# Reading a minibinder interface, one variant at a time

An exposed loop glutamate was the most distinctive residue of this site: in the starting complex, the binder surrounded it with basic, aliphatic and aromatic side chains. It belonged to a pyridoxamine 5'-phosphate oxidase-related FMN-binding protein from Micrococcales, the target of a 94-residue minibinder. All structures and binding changes were predicted computationally, and none was checked by measurement.

Target sequence: MTDQSTTTTLTEDECWELLAQQKVGRLATAVGGEPEIFPVNYAVADRLVYLRTSPGTKLAELAVNGRVALEADRLAVDVAESVVVKGTAEILETDADLSMAEATGLVTYAGGGKDVWVRITPAEVTGRRLEH

Starting binder: DEELFKYIYDYVNSKPKSDKELVDKLINDFGFELTAEVDDDDDDGFSFRKLKRDDYRILIFFFILGGDNPLVIKVYDDDNDKSYTFYGRYDKNQ

Here is the predicted structure of the unmutated complex.
């Protein structure tokens, strides 16, 4: 077994391409220094991340502290790639913001008229590729 | 709308016991319509209210975070594409 594994840094374009190819990620939040992580369905448009969620404690936490990280990855036999987006989450309610969110085509829950749109504006996007 | 913003500011700093006074005031005196509400009686006192007027949208959160009782009110100015956040605490015990 030879040591052929390599780790490389993804370019910004590669990060956004990976993000656009995935539909599920992990959203990390922290309010009062208390970390939380949970799966989310998301869509990417114009290098912004959109998600929908039902009202609950997790949504309320975003109203307090919008600093978040979203992780998505792709695992194949010989290649593992991951991307982390760090940024600010905003709960969207203006007509202009909702129109842009709806245009992503993100599939939502059936009967979810109470679901709320959230947009993540990235501050930092980083990614890695591990090859064997 | 200076009167609306002053009322909300005073309200979040008053350590209220529930969202009822706020919601009633917004509907009866400020002309809002309640368009969504969620109460999670199976959880630690979570409530969510969504109110709408032609120029504004308001989201109201009462919830539990650790040992704290935050309340958060987000006001969206649809005409100017802006939002404002008011943070306070509520008195869980009566």
């Amino acid at each position: 077994m030879t040591d052929q594994s390599t780790t490389t840094t993804l370019t910004e374009d590669e990060c956004w391409e990976l993000l656009a190819q995935q539909k599920v990620g992990r959203l990390a939040t922290a309010v009062g220094g208390e970390p939380e992580i949970f799966p989310v369905n998301y869509a990417v448009a114009d290098r912004l991340v959109y998600l929908r969620t039902s009202p609950g404690t997790k949504l309320a936490e975003l109203a307090v502290n919008g600093r978040v990280a979203l992780e998505a990855d792709r695992l194949a036999v010989d290649v593992a790639e991951s991307v982390v987006v760090k940024g600010t989450a905003e709960i969207l309610e203006t007509d202009a913001d909702l129109s842009m969110a709806e245009a992503t085509g993100l599939v939502t829950y059936a009967g979810g008229g109470k679901d709320v749109w959230v947009r993540i504006t990235p501050a930092e996007v980083t990614g890695r590729r591990l090859e064997h | 709308d200076e009167e609306l913003f002053k009322y909300i500011y005073d309200y979040v700093n008053s350590k209220p016991k529930s969202d009822k006074e706020l919601v009633d005031k917004l509907i009866n005196d400020f002309g809002f319509e309640l368009t969504a509400e969620v109460d999670d009686d199976d959880d630690d006192g979570f409530s969510f209210r969504k109110l709408k007027r032609d120029d504004y949208r308001i989201l109201i959160f009462f919830f539990i975070l650790g040992g704290d009782n935050p309340l958060v009110i987000k006001v969206y100015d649809d005409d100017n594409d802006k939002s404002y956040t008011f943070y306070g605490r509520y008195d869980k015990n009566q």

That glutamate, target E93, lay near the acidic D95 and D97. The binder's strands also covered a more hydrophobic surface that included target P55, L59, A60, A63, V64 and I91. Each variant was made from, and compared with, the incumbent, meaning the best design so far. Replacements were carried forward only when a variant became the incumbent.

## F46→Y + K50→Y

In the prediction, what F46→Y + K50→Y did was sharply reduce binding. Binder loop residue F46 had rested against target P55, G56, T57 and A60, while K50, on strand 2, had formed a salt bridge with target E93. The tyrosines added a hydroxyl to the first contact and removed the charge from the second. Either could have hurt, but the variant could not be placed reliably.

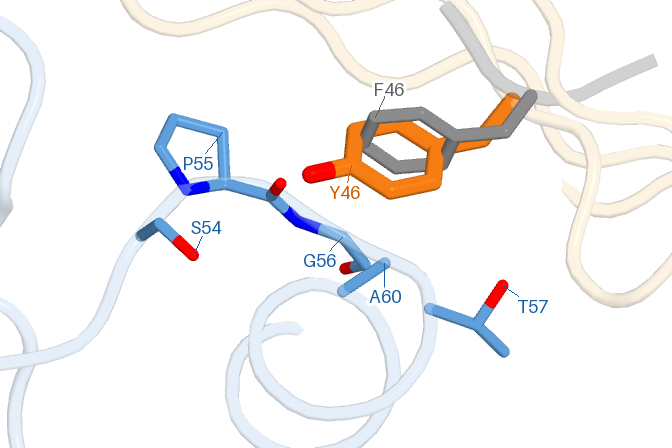
F46→Y is overlaid on the earlier pose near target P55, G56, T57 and A60, with the old side chain gray, the new one orange and target residues blue. Dashes in these pictures mark polar contacts in a single prediction; the description keeps to bonds found in a majority of the models.

## F46→I + L59→V + F61→L

Our model estimated that F46→I + L59→V + F61→L greatly diminished binding. On binder strand 3, L59 had touched target E93, and F61 had covered target L59, A60, A63 and I91. All the new side chains were hydrophobic but smaller, so they may have left gaps. No dependable structure emerged to test that idea.

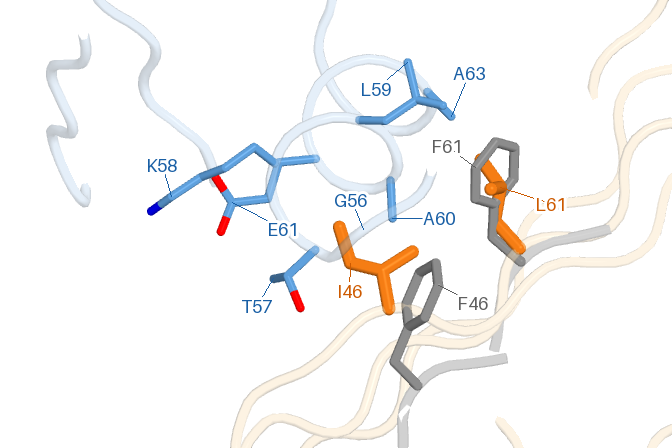
F46→I and F61→L are overlaid on the earlier pose near target G56, T57, L59, A60 and A63.

## G66→Q + D77→E

Carrying G66→Q + D77→E, the binder was predicted to bind better than the incumbent. Its loop residue G66 had made no lasting contact, whereas glutamine hydrogen-bonded to the backbone of target V31. Binder position 77, on strand 4, only grazed target T94 before and after. The new bond was therefore the likelier cause, although it was not tested alone. This variant became the incumbent.

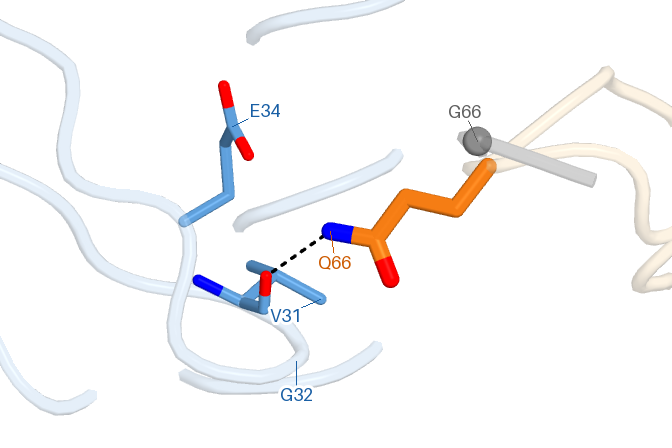
G66→Q appears beside target V31, G32 and E34.

## K50→Q + F63→L + Y87→F

What K50→Q + F63→L + Y87→F did was cut predicted binding severely. Besides the K50 salt bridge, the incumbent had set F63 against target A60 and V64. Its Y87, on strand 5, had touched target V64 and hydrogen-bonded to the A63 backbone. A charge, a ring and a hydroxyl disappeared together, and without a trustworthy pose their effects could not be separated.

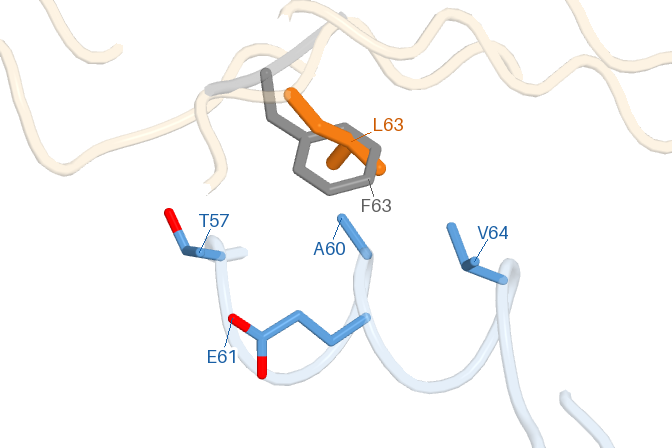
F63→L is superimposed on the earlier pose near target T57, A60, E61 and V64.

## F63→M + Q66→S

By our model's estimate, F63→M + Q66→S diminished binding. Methionine kept the contacts with target A60 and V64, but serine, probably too short, lost the bond to target V31. Elsewhere, binder F46 left target T57, while binder K74 gained target A63 and I91. The lost hydrogen bond offered a plausible explanation.

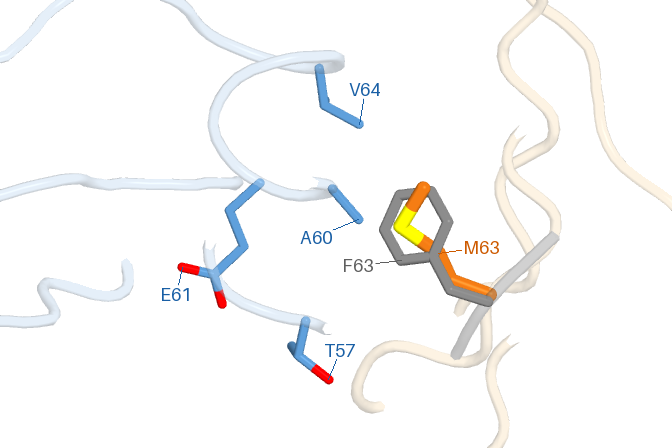
F63→M is shown with target T57, A60, E61 and V64.

## F48→H + R57→Q + L65→M

With F48→H + R57→Q + L65→M, the binder was expected to bind far worse than the incumbent. Binder F48 had lain against target P55, and binder L65 against target V31 and E61. Binder R57 had touched target E93 and paired with D95. Neutral glutamine could not preserve that salt bridge, and histidine offered proline a more polar partner, but the variant's placement was too uncertain to confirm either explanation.

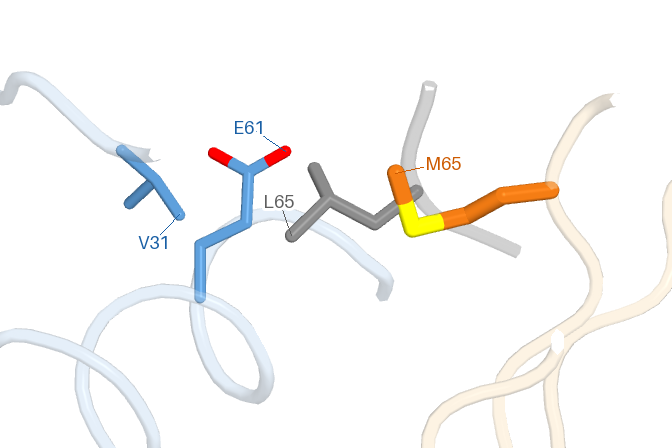
L65→M is laid onto the earlier pose beside target V31 and E61.

## K50→E + F63→L

The computed effect of K50→E + F63→L was a large drop in binding. Glutamate put a negative charge where lysine had paired with target E93, making repulsion a reasonable suspect. Leucine also removed the ring that had covered target A60 and V64. Again, no reliable complex was obtained.

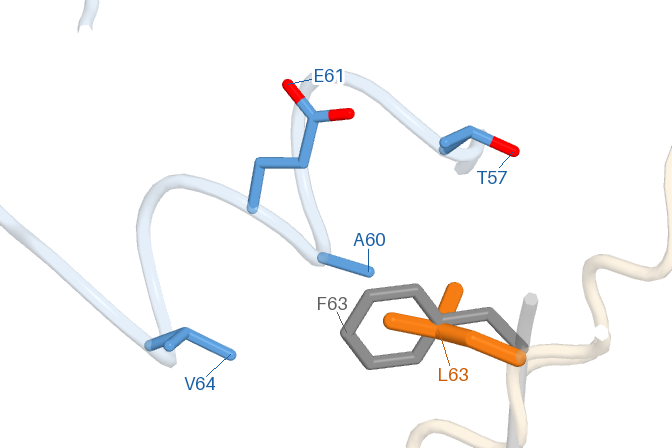
F63→L is overlaid on the earlier pose with target T57, A60, E61 and V64.

## F46→S + F48→Y

Our model estimated that F46→S + F48→Y weakened binding greatly. Serine gave up the packing on target P55 and G56 and only brushed T57. Tyrosine kept target P55 and added target L59, but binder L65 lost target E61, and binder Q66 lost its hydrogen bond. Removing the broad F46 ring probably cost more than the tyrosine supplied.

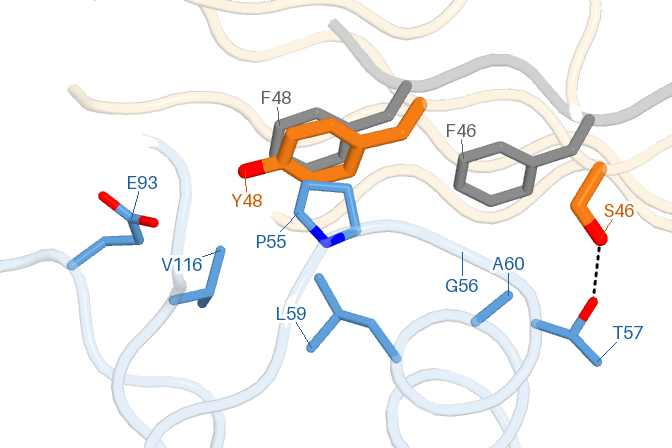
F46→S and F48→Y appear near target P55, G56, T57 and L59.

## E3→D + K50→R + D78→N

Carrying E3→D + K50→R + D78→N, the binder surpassed the incumbent in predicted binding. Its helical position 3 made no steady target contact, and arginine preserved the salt bridge with target E93. Binder loop residue D78 had sat close to another negative charge, target D95. Asparagine, similar in size but neutral, kept the bond to that residue's backbone and added one to its side chain. Trading repulsion for hydrogen bonding plausibly helped, and all three replacements entered the new incumbent.

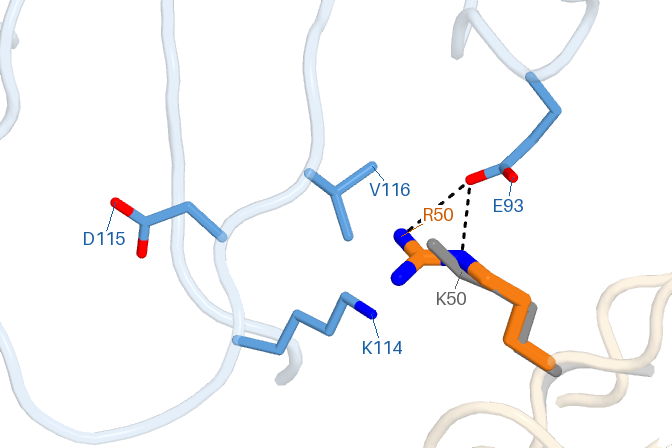
K50→R is shown with target E93, K114, D115 and V116.

## F63→Y + N78→L

What F63→Y + N78→L did, in the model, was reduce binding steeply. Tyrosine retained target A60 and reached V64. Leucine, whose side chain cannot hydrogen-bond, abandoned target D95 for T94. The binder also lost its contact from L65 to target E61 and its Q66 bond, so the damage may have involved both ends of the interface.

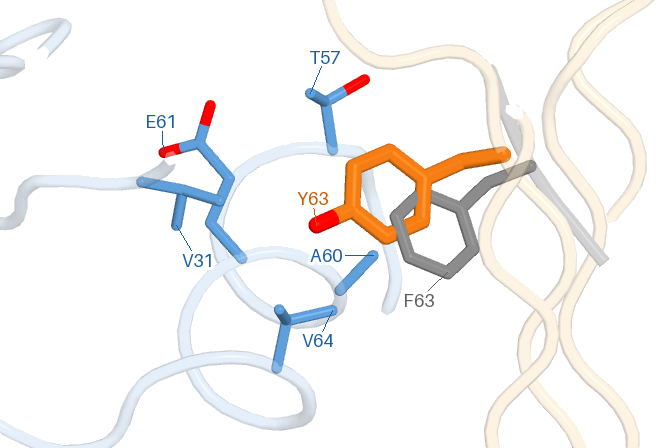
F63→Y appears among target V31, T57, A60, E61 and V64.

## L65→Q + Y87→R

Our model estimated that L65→Q + Y87→R diminished binding. Leucine had packed against target V31 and E61, whereas glutamine scarcely reached V31, and neighboring binder Q66 lost its bond. Arginine exchanged tyrosine's packing on target V64 for a hydrogen bond to its backbone. That polar contact apparently did not repay the losses.

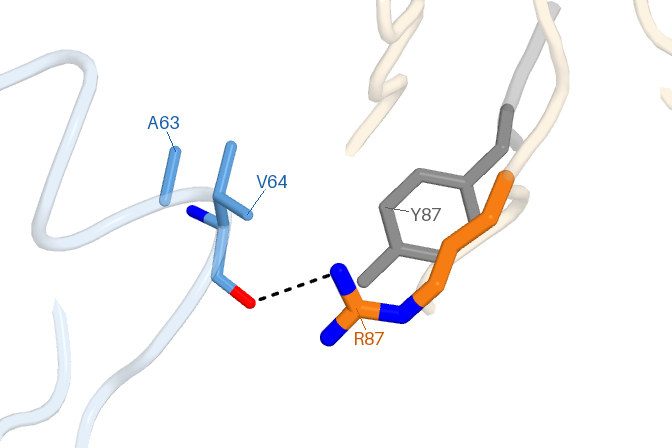
Y87→R is shown beside target A63 and V64.

## F61→I + Y76→R

With F61→I + Y76→R, predicted binding fell far below the incumbent's. Binder Y76, on strand 4, had hydrogen-bonded to the backbone of target I91 while lying across I91, E93 and T94. Binder F61 had also touched I91. Removing both rings may have dismantled a shared packing surface, though the variant had no convincing pose to inspect.

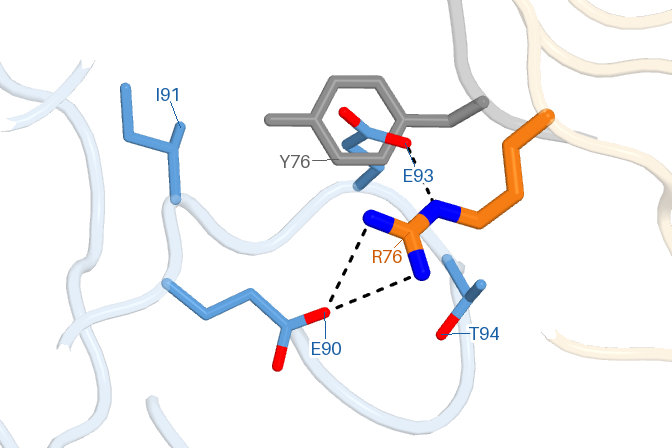
Y76→R is drawn with target E90, I91, E93 and T94.

## V38→F + F63→V

What V38→F + F63→V did, basically, was leave predicted binding as it was. Binder position 38, on strand 1, still touched target P55, while position 63 shifted from target A60 to V64. Other contacts were traded too: target A60, for instance, gained binder F46 and lost binder F61. A ring at 63 thus seemed dispensable, at least alongside F38. The incumbent stayed.

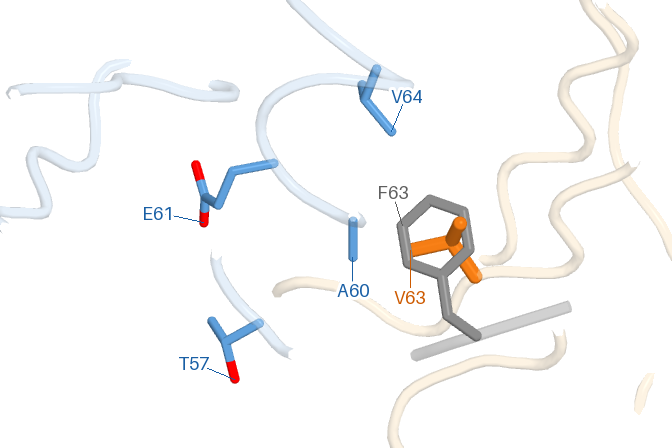
F63→V appears with target T57, A60, E61 and V64.

## P70→A + D81→N

Our model estimated that P70→A + D81→N boosted binding. Binder position 70 had no steady contact in either form. On strand 5, D81 had been near the like-charged target D97, whereas asparagine hydrogen-bonded to target T94 and D97 and packed against T94. Binder A36 and K74 also gained target K114 and I91, respectively. Relief of repulsion again seemed likely, although removing proline could have contributed. This variant became the incumbent.

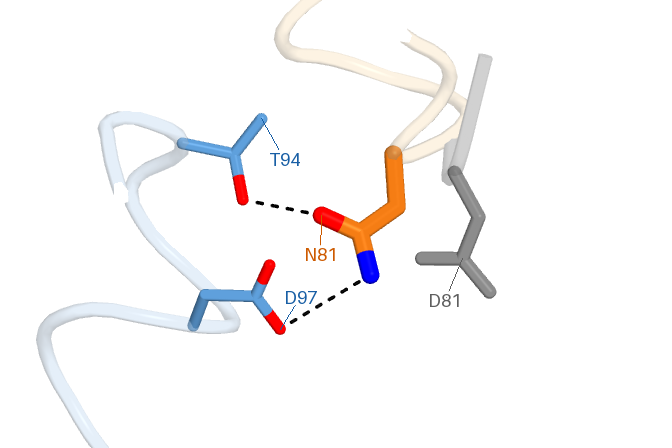
D81→N is shown beside target T94 and D97.

## L59→F + E77→D

Carrying L59→F + E77→D, the binder was predicted to bind much like the incumbent, which was retained. Phenylalanine kept target E93 and extended to I91 and V116, while binder position 77 still skimmed target T94. However, binder A36, F48 and R50 lost packing on target K114, V116 and E93, respectively. Gains and losses may have cancelled.

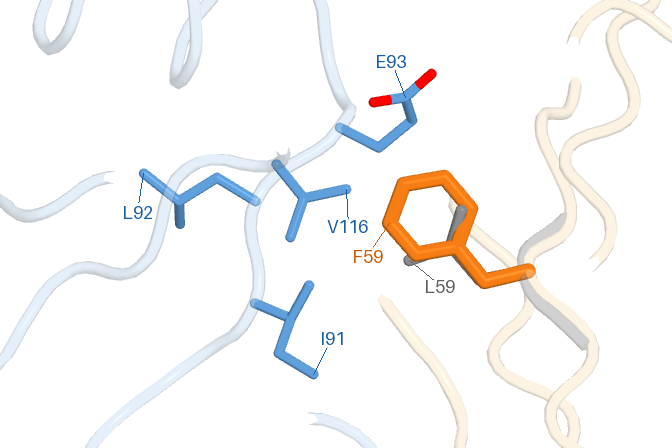
Binder L59→F appears with target I91, L92, E93 and V116.

## L59→H + N78→L

The modelled effect of L59→H + N78→L was much weaker binding. Histidine added a hydrogen bond to target E93, but leucine again surrendered the bonds to target D95 and settled against T94. The packing losses seen in the preceding, neutral variant recurred, which made the missing D95 bonds the stronger suspect.

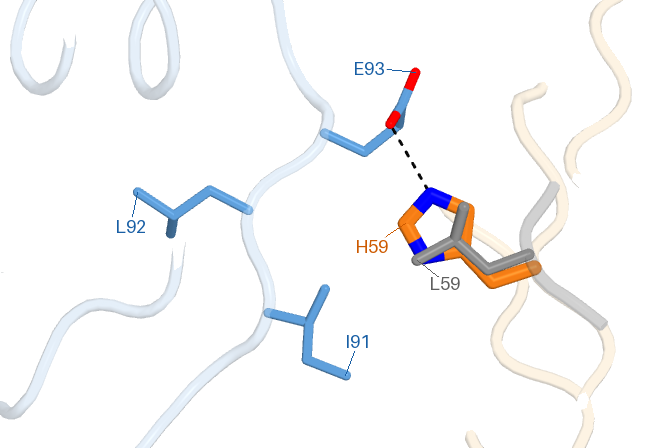
Binder L59→H is shown near target I91, L92 and E93.

## E37→D + F48→W + R57→H

By our model's estimate, E37→D + F48→W + R57→H greatly diminished binding. Binder position 37 lost its backbone hydrogen bond to target K114, while tryptophan preserved the contacts with target P55 and V116. Histidine bonded to the backbone of target E93 but gave up the salt bridge to D95. As with R57→Q, losing a long, positive side chain probably mattered, though neither variant isolated it.

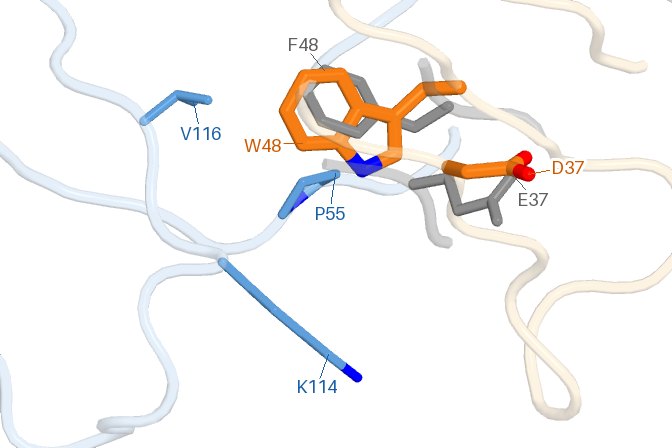
F48→W and E37→D appear with target P55, K114 and V116.

## F63→K + N81→A

With F63→K + N81→A, the binder was expected to bind worse than the incumbent. Lysine touched target T57 instead of A60, and alanine lost the bonds to target T94 and D97. Binder L65 and Q66 also let go of target V31. Neutrality alone may have been insufficient at 81, but the disturbance around 63 could equally have explained the decline.

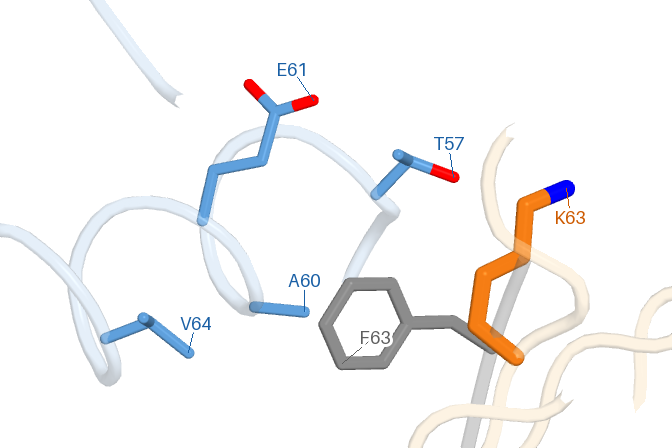
F63→K is drawn with target T57, A60, E61 and V64.

## F61→W + Y76→P + N78→F

What F61→W + Y76→P + N78→F did was lower predicted binding drastically. Tryptophan kept the partners of binder F61. Proline, poorly suited to a strand, lost target I91 and T94 and hardly met E93, while F78 found no steady partner. Binder V38 and F46 also lost target P55. These widespread losses suggested disruption from positions 76 and 78, leaving tryptophan's own effect unknown.

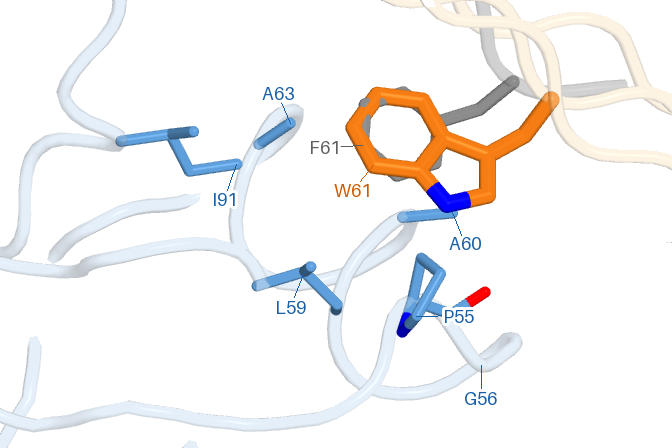
F61→W appears among target L59, A60, A63 and I91.

## The resulting design

The best design overall was the incumbent established by P70→A + D81→N. It carried E3→D + K50→R + G66→Q + P70→A + D77→E + D78→N + D81→N and was predicted to bind far better than the start, with a confidently modelled interface.

Final binder: DEDLFKYIYDYVNSKPKSDKELVDKLINDFGFELTAEVDDDDDDGFSFRRLKRDDYRILIFFFILQGDNALVIKVYENDNNKSYTFYGRYDKNQ

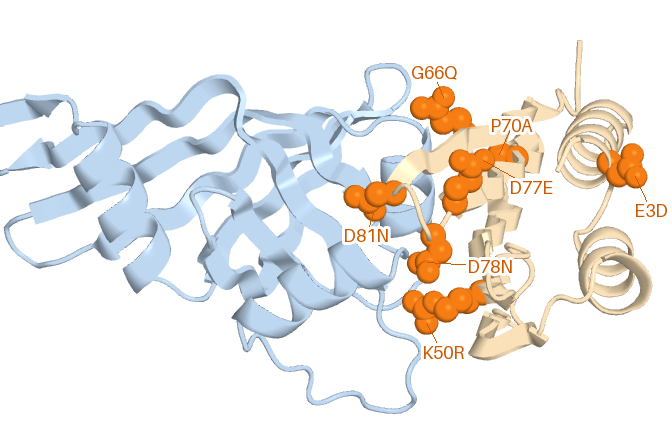
The whole final complex is shown with the target pale blue, the binder pale orange and side chains that differ from the start as orange spheres.

## What this target wanted from a binder

Along the target's acidic stretch, the predictions favored long, positive side chains at binder positions 50 and 57, paired with target E93 and D95. In the final complex, R50 also bonded to the backbones of target G113 and D115. Neutral amides were favored at binder 78 and 81, bonding to target T94, D95 and D97, and at 66, reaching the backbone of target V31.

For packing, the predictions favored keeping binder F46 and F48 against target P55, F61 and Y76 around target I91, L65 beside target V31, and Y87 against target V64. Binder positions 38, 59 and 63 accepted some hydrophobic alternatives without a net gain.

The predictions argued against placing acids beside the target's acids, shrinking the rings at 46 and 61, and putting hydrophobic side chains at 78. Because replacements always came in groups, each of these preferences remained an inference.